Student: This site combines a row of acidic side chains with an exposed aromatic ring and several amides. How does a binder satisfy the charges and hydrogen bonds while covering the greasy ring? The target is a DUF1488 domain-containing protein from Paraglaciecola, and the binder is an 86-residue helical minibinder.

Target: MNQAIQILDGAVYKEDKQSLEIQALNSGQLIYCYINGADTKTLLSLYANHQFNIEELLETLIENEQMDNEGQIHLHIDQFT

Starting binder: DVERVFRRLIRLIFRVLERLEKQGASPEVIRKVRELLARLERIPASREPIKAIQYDVIDVIRGVLSPSEFQDALSVLRRLRRELDQ

A model of the two together, with the target as the first chain:
Amino acid sequence: MNQAIQILDGAVYKEDKQSLEIQALNSGQLIYCYINGADTKTLLSLYANHQFNIEELLETLIENEQMDNEGQIHLHIDQFT
Amino acid sequence: DVERVFRRLIRLIFRVLERLEKQGASPEVIRKVRELLARLERIPASREPIKAIQYDVIDVIRGVLSPSEFQDALSVLRRLRRELDQ
């Protein structure tokens, strides 16, 4: 039962990472998720138009433990186009 | 795995509800989605009941989401249906 995974609502563009940041919780542990590959406007538009799809993918990745060695998820905008 | 697909369907509807609550949707809209969630929790986690209720799910979310939000959620529903058919 994976009720322990929660994708937090909201996304923030992080200039230093040139990525859209989304936060998730896995059994109370914070997981940072980043989407890159476009400018701020395009990434925010992706989020606004594809939030349910993004959340479904992130939940799948976390459930399958597909985080990197720093506990983060990194995605490219092309995965949604 | 039928149970995994069903769990994800329920999670999608819960996220729809959360989004509507944050948008300040009317109590009537919120009630419709809460009733759908309650119905989902009462059906068996098996292929035919899940396939049957998806038609009702589509009708409800079409009525409560904007067109772009609906298309986003619909694409998730279609992916879950494909997994159910496998």

Tutor: The binder initially presents helix 1, rich in arginine, to the target's Glu55, Glu56, Glu59 and Glu63. Helix 4 meets target residues Asn49 to Asn53, and both helices touch the target's Phe52. All structures and effects here come from prediction, with no binding measured.

Student: What does R7K+R19F+A73G do?

Tutor: Predicted binding is weaker. In helix 1, Lys7 drops the salt bridge that Arg7 makes with the target's Glu63, while Phe19 still lies against Phe52. In helix 4, Gly73 hardly reaches that ring, and glycine may also loosen the helix. Any of these could contribute.

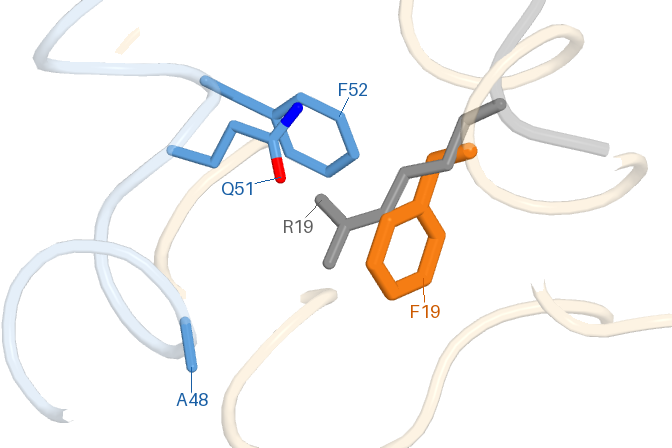
R19F near the target's Ala48, Gln51 and Phe52, with the old side chain gray, the new one orange and target residues blue. In every panel, a dashed line is a polar contact in that particular model; the text counts only contacts that most of the models share.

Student: And R7N+R15A+R79K?

Tutor: Predicted affinity decreases sharply, and no reliable complex emerges. The original arginines hold the target's Glu63, Glu55, Glu59 and Asn53, with Arg15 also covering Phe52. Removing two positive charges opposite an acidic surface is a plausible cause.

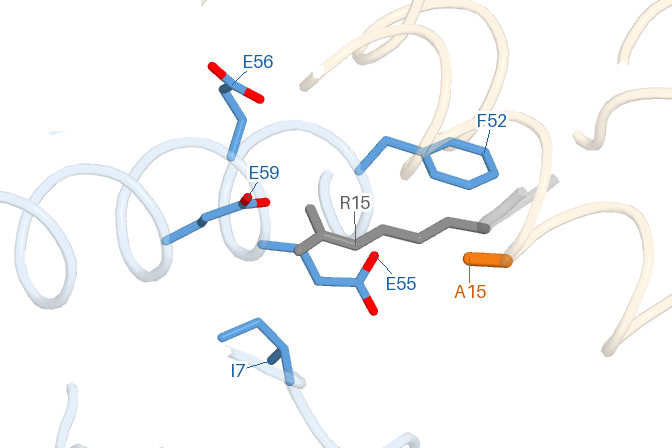
R15A overlaid on the earlier pose, near the target's Phe52, Glu55 and Glu59.

Student: How about R11H+V16L+D72N?

Tutor: That is expected to hurt badly. Asp72, in helix 4, hydrogen-bonds to the target backbone at Gln51, Phe52 and Asn53; neutral Asn72 loses those bonds and makes one to His50. His11 trades Arg11's salt bridge with Glu59 for a hydrogen bond and releases the Ile5 backbone. Leu16 still touches Phe52, but the binder's Arg15 leaves both Phe52 and Glu59.

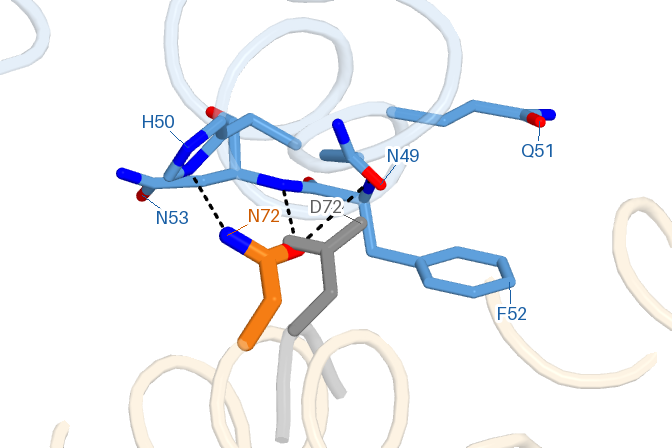
D72N beside target residues Asn49 to Asn53.

Student: What happens with E69P+F70Y?

Tutor: Predicted binding is much weaker, with no trustworthy placement. In helix 4, Glu69 only grazes the target's Phe52 and Phe70 has no lasting target contact, so the contacts don't explain it.

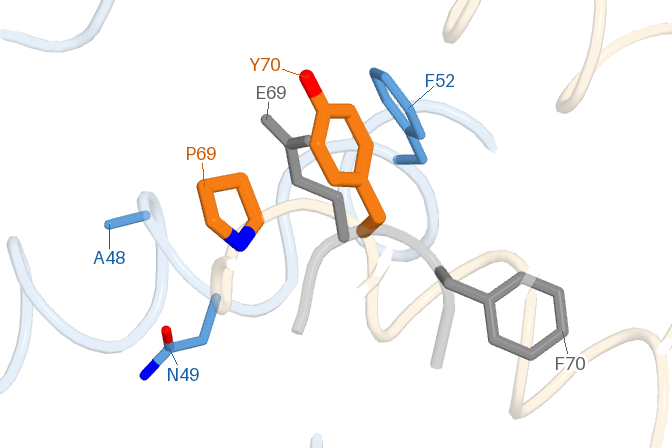
E69P+F70Y near the target's Ala48, Asn49 and Phe52.

Student: What about D72Y alone?

Tutor: Predicted affinity falls steeply, and the pose becomes uncertain. This single mutation shows that position 72 matters. A compact carboxylate can accept hydrogen bonds from several backbone NH groups where a helix begins; a bulky tyrosine presumably cannot fill that role.

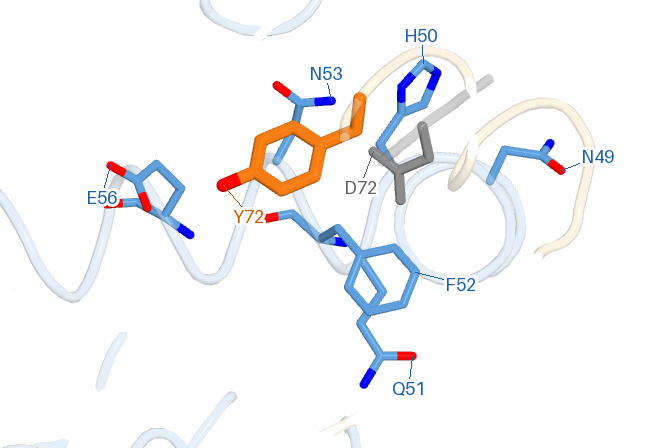
D72Y overlaid on the earlier pose, beside target residues Asn49 to Asn53.

Student: And R15Y+R19S+D72F?

Tutor: These are expected to hurt greatly, leaving no dependable pose. Phenylalanine cannot make Asp72's side-chain hydrogen bonds, tyrosine lacks Arg15's charge, and serine offers the target's Phe52 less surface than Arg19. Their shares cannot be separated.

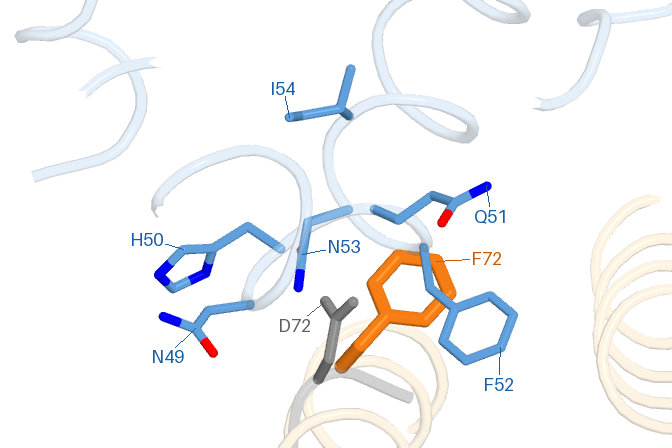
D72F overlaid on the earlier pose, beside target residues Asn49 to Ile54.

Student: How does R7E+K22A+D72E fare?

Tutor: Predicted binding is far weaker, and the binder cannot be placed with confidence. Glu7 puts a negative charge where Arg7 pairs with the target's Glu63, and Ala22 removes Lys22's means of pairing with Asp9. Glu72 keeps its charge but may be too long for the backbone site.

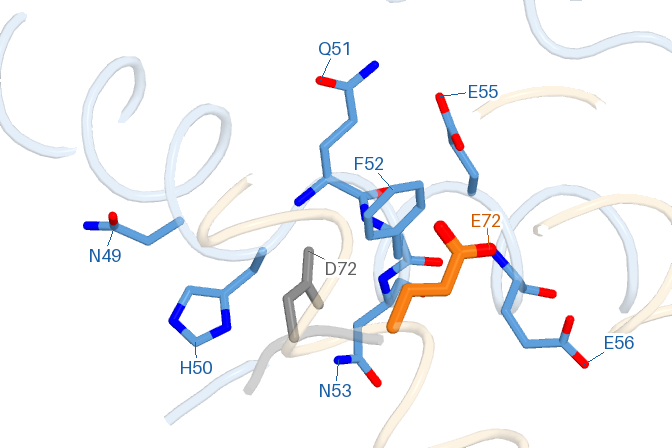
D72E overlaid on the earlier pose, near the target's His50, Gln51, Phe52 and Asn53.

Student: What comes of E18S+E69P?

Tutor: Predicted affinity increases, and this becomes the working design. In helix 1, Glu18 has no stable target contact, whereas Ser18 hydrogen-bonds to the target's Asp9. Pro69 only brushes Phe52, but the binder's Ser68 gains a bond to Asn49 as Ser75 loses one to Asn53. Shedding two negative charges may suit this acidic target. Proline is evidently tolerated here, casting suspicion on F70Y in the earlier pair.

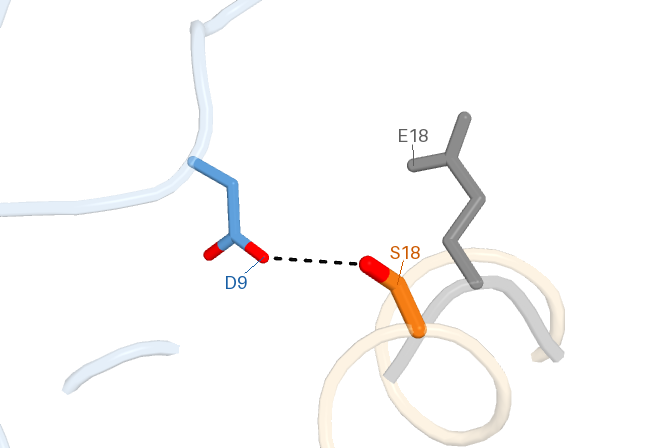
E18S beside the target's Asp9.

Student: And S46Q?

Tutor: Predicted binding is essentially unchanged. Neither side chain engages the target from this binder loop, and the working design keeps serine.

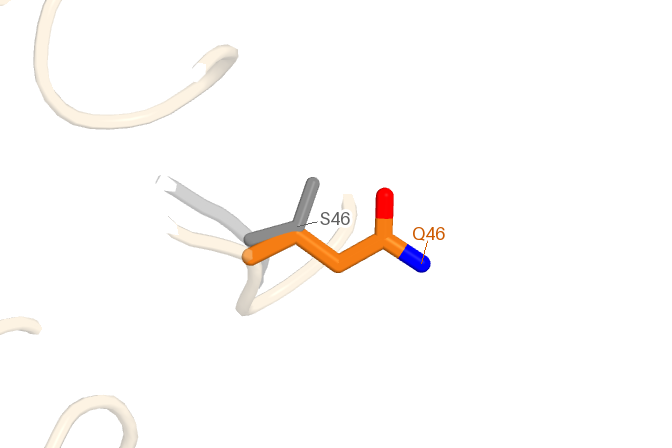
S46Q, with no target residue close enough to draw.

Student: What does S75N+V76Y do?

Tutor: A large decrease in affinity is predicted, with no credible pose. In helix 4, Ser75 only skims the target's Asn53, but Val76 nestles against Phe52, Asn53 and Glu56. Tyrosine may be too large for that space, though it is not tested alone.

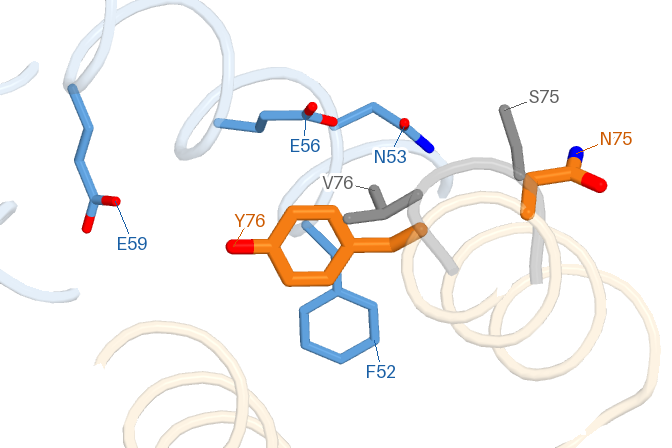
S75N+V76Y near the target's Phe52, Asn53, Glu56 and Glu59.

Student: How about F6R?

Tutor: It is expected to help, and it joins the working design. Neither residue at this helix 1 position holds the target, although the binder's Arg15 switches a salt bridge from Glu59 to Asp9. Extra positive charge may contribute, but the contacts give no direct explanation.

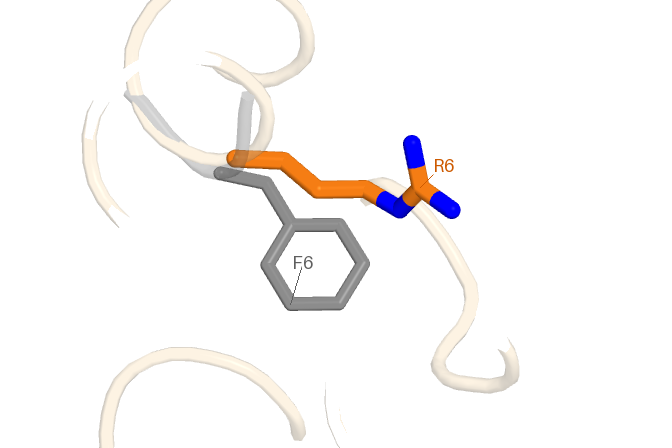
F6R, with no target residue within drawing range.

Student: And R11H+R15M?

Tutor: Predicted binding becomes much weaker. His11 still hydrogen-bonds to the target's Glu59, but loses the salt bridge and the bonds to the Asn2 and Ile5 backbone. Met15 preserves packing on Phe52 without Arg15's salt bridges to Asp9 and Glu55. Packing alone seems a poor substitute for these polar links.

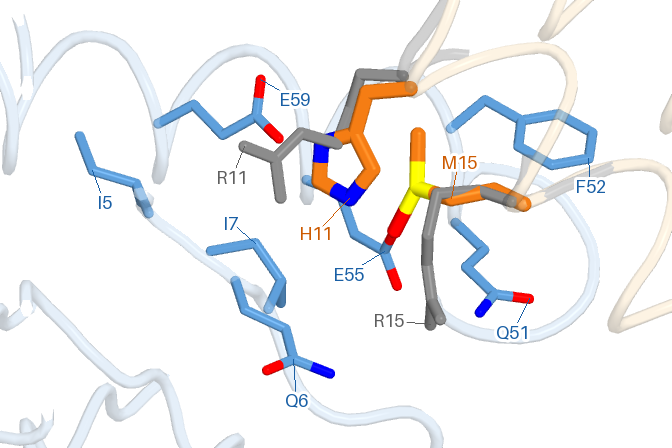
R11H+R15M near the target's Ile5, Phe52, Glu55 and Glu59.

Student: What about V16I?

Tutor: Predicted affinity stays about level, so it is not kept. Both branched side chains rest on the target's Phe52 from helix 1. The binder's Arg11 loses its bond to Asn2 and Lys22 its salt bridge to Asp9, at no evident net cost.

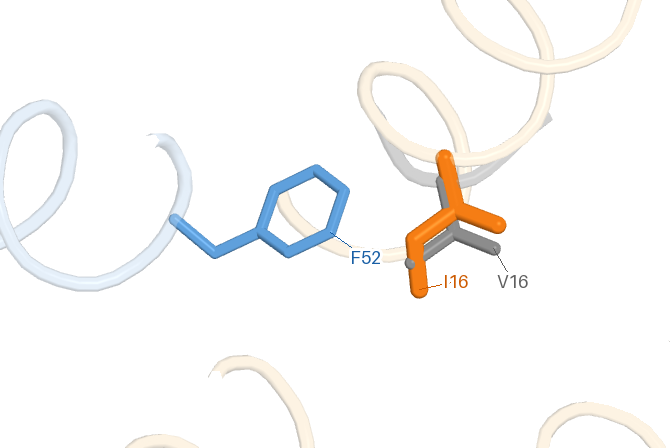
V16I against the target's Phe52.

Student: What follows from R11N+V33I+V57T?

Tutor: Little change in binding is expected, and the working design stands. Asn11 hydrogen-bonds to the target's Glu59 and the Ile5 backbone, so position 11 can apparently manage without a charge. Positions 33 and 57, in helices 2 and 3, make no sustained target contact. Elsewhere, the binder's Arg7 and Arg8 each lose a salt bridge, and Ser18 releases Asp9.

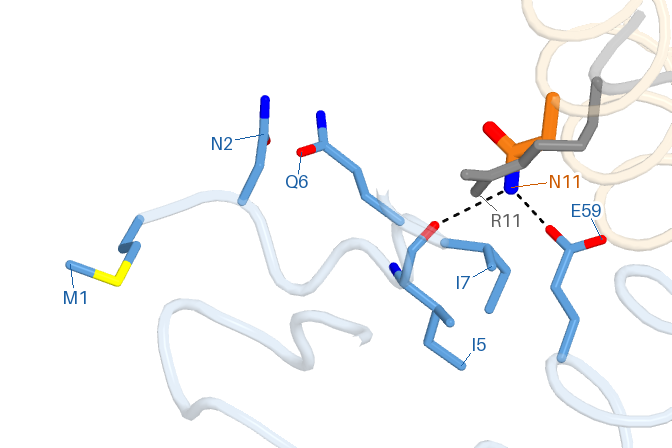
R11N near the target's Asn2, Ile5 and Glu59.

Student: And I10L+R11N+V16I?

Tutor: Predicted binding is stronger, and all three enter the working design. In helix 1, Leu10 lies against the target's Gln3, whereas Ile10 touches Met1. Asn11 hydrogen-bonds to Gln3, Glu59 and the Ile5 backbone, while Ile16 stays on Phe52. The binder's Arg7 adds a backbone hydrogen bond with Gln3, though Ser18 loses Asp9. A better fit to the target's N-terminal loop may explain the gain, but no single mutation can claim it.

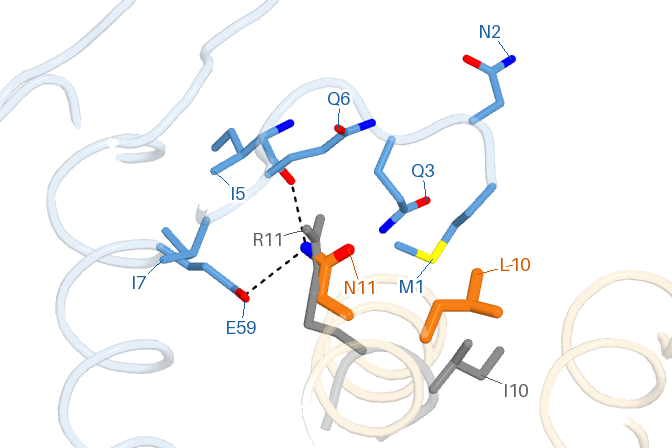
I10L+R11N near the target's Met1, Gln3, Ile5 and Glu59.

Student: How does D72M+S75Q+R79Y fare?

Tutor: Predicted affinity decreases drastically, and the placement is unreliable. These helix 4 mutations remove Asp72's carboxylate, enlarge Ser75 and replace Arg79, which bonds to the target's Asn53. Methionine's inability to reproduce the aspartate's backbone bonds is a likely factor.

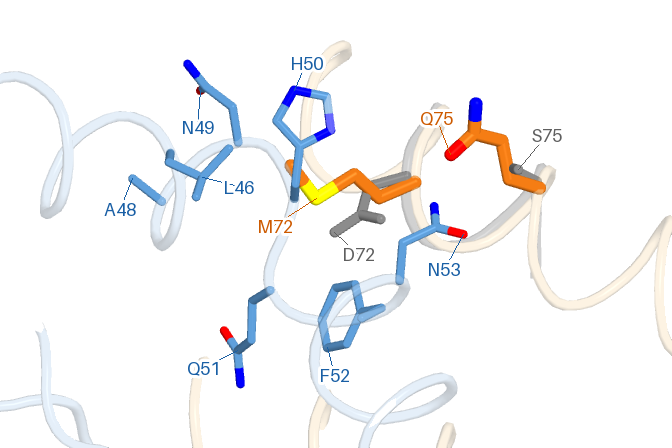
D72M+S75Q overlaid on the earlier pose, near target residues Asn49 to Asn53.

Student: And L10K?

Tutor: Predicted binding is about the same, so leucine stays. Lys10 gives up the contact with the target's Gln3, and a few other packing contacts fade, while the binder's Ser18 regains Asp9. Leucine's packing therefore looks dispensable.

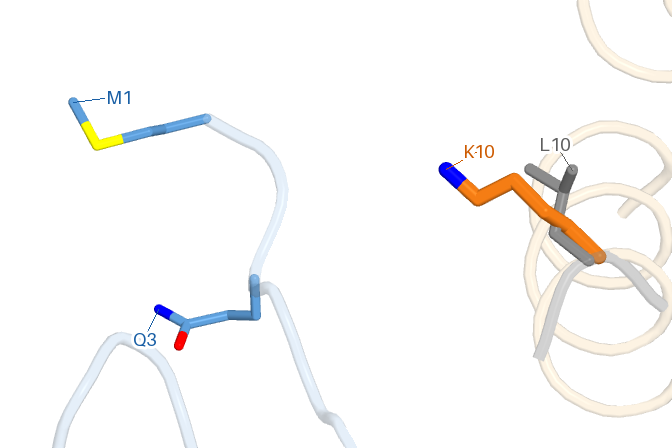
L10K near the target's Met1 and Gln3.

Student: Which design is best overall?

Tutor: The one carrying F6R+I10L+R11N+V16I+E18S+E69P. Its predicted binding is far stronger than the starting design's, and its interface is modelled with confidence.

Final binder: DVERVRRRLLNLIFRILSRLEKQGASPEVIRKVRELLARLERIPASREPIKAIQYDVIDVIRGVLSPSPFQDALSVLRRLRRELDQ

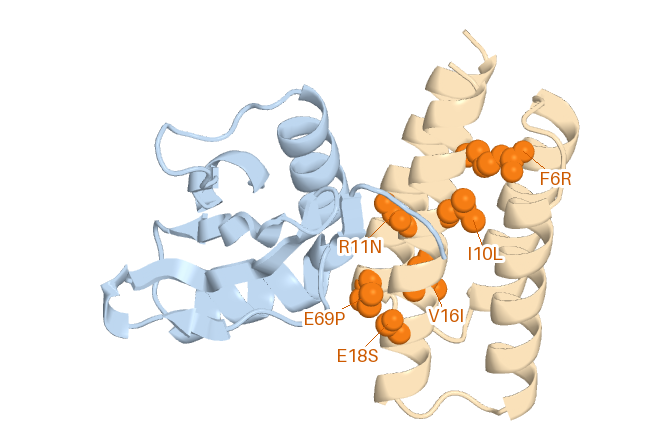
The final complex, with the target pale blue, the binder pale orange and mutated side chains as orange spheres.

Student: So what does this target want?

Tutor: The predictions favor a short carboxylate at binder position 72, facing the target backbone from Gln51 to Asn53. Every design replacing it fares much worse, though only tyrosine is tested alone. Around the target's Phe52, they favor modest hydrophobic side chains, namely Leu12, valine or isoleucine at 16, Ala73 and Val76, alongside the long stems of Arg15 and Arg19.

The best design also keeps arginines at 4, 7, 8 and 15 opposite the target's acids, Lys22 by Asp9 and Arg79 by Asn53. Position 11 suits arginine or asparagine, both able to link Glu59 with the Ile5 backbone. The predictions argue against bulk at 72 and, less certainly because those mutations come in groups, against histidine at 11, tyrosine at 70 or 76, and stripping the charge from 7 or 15.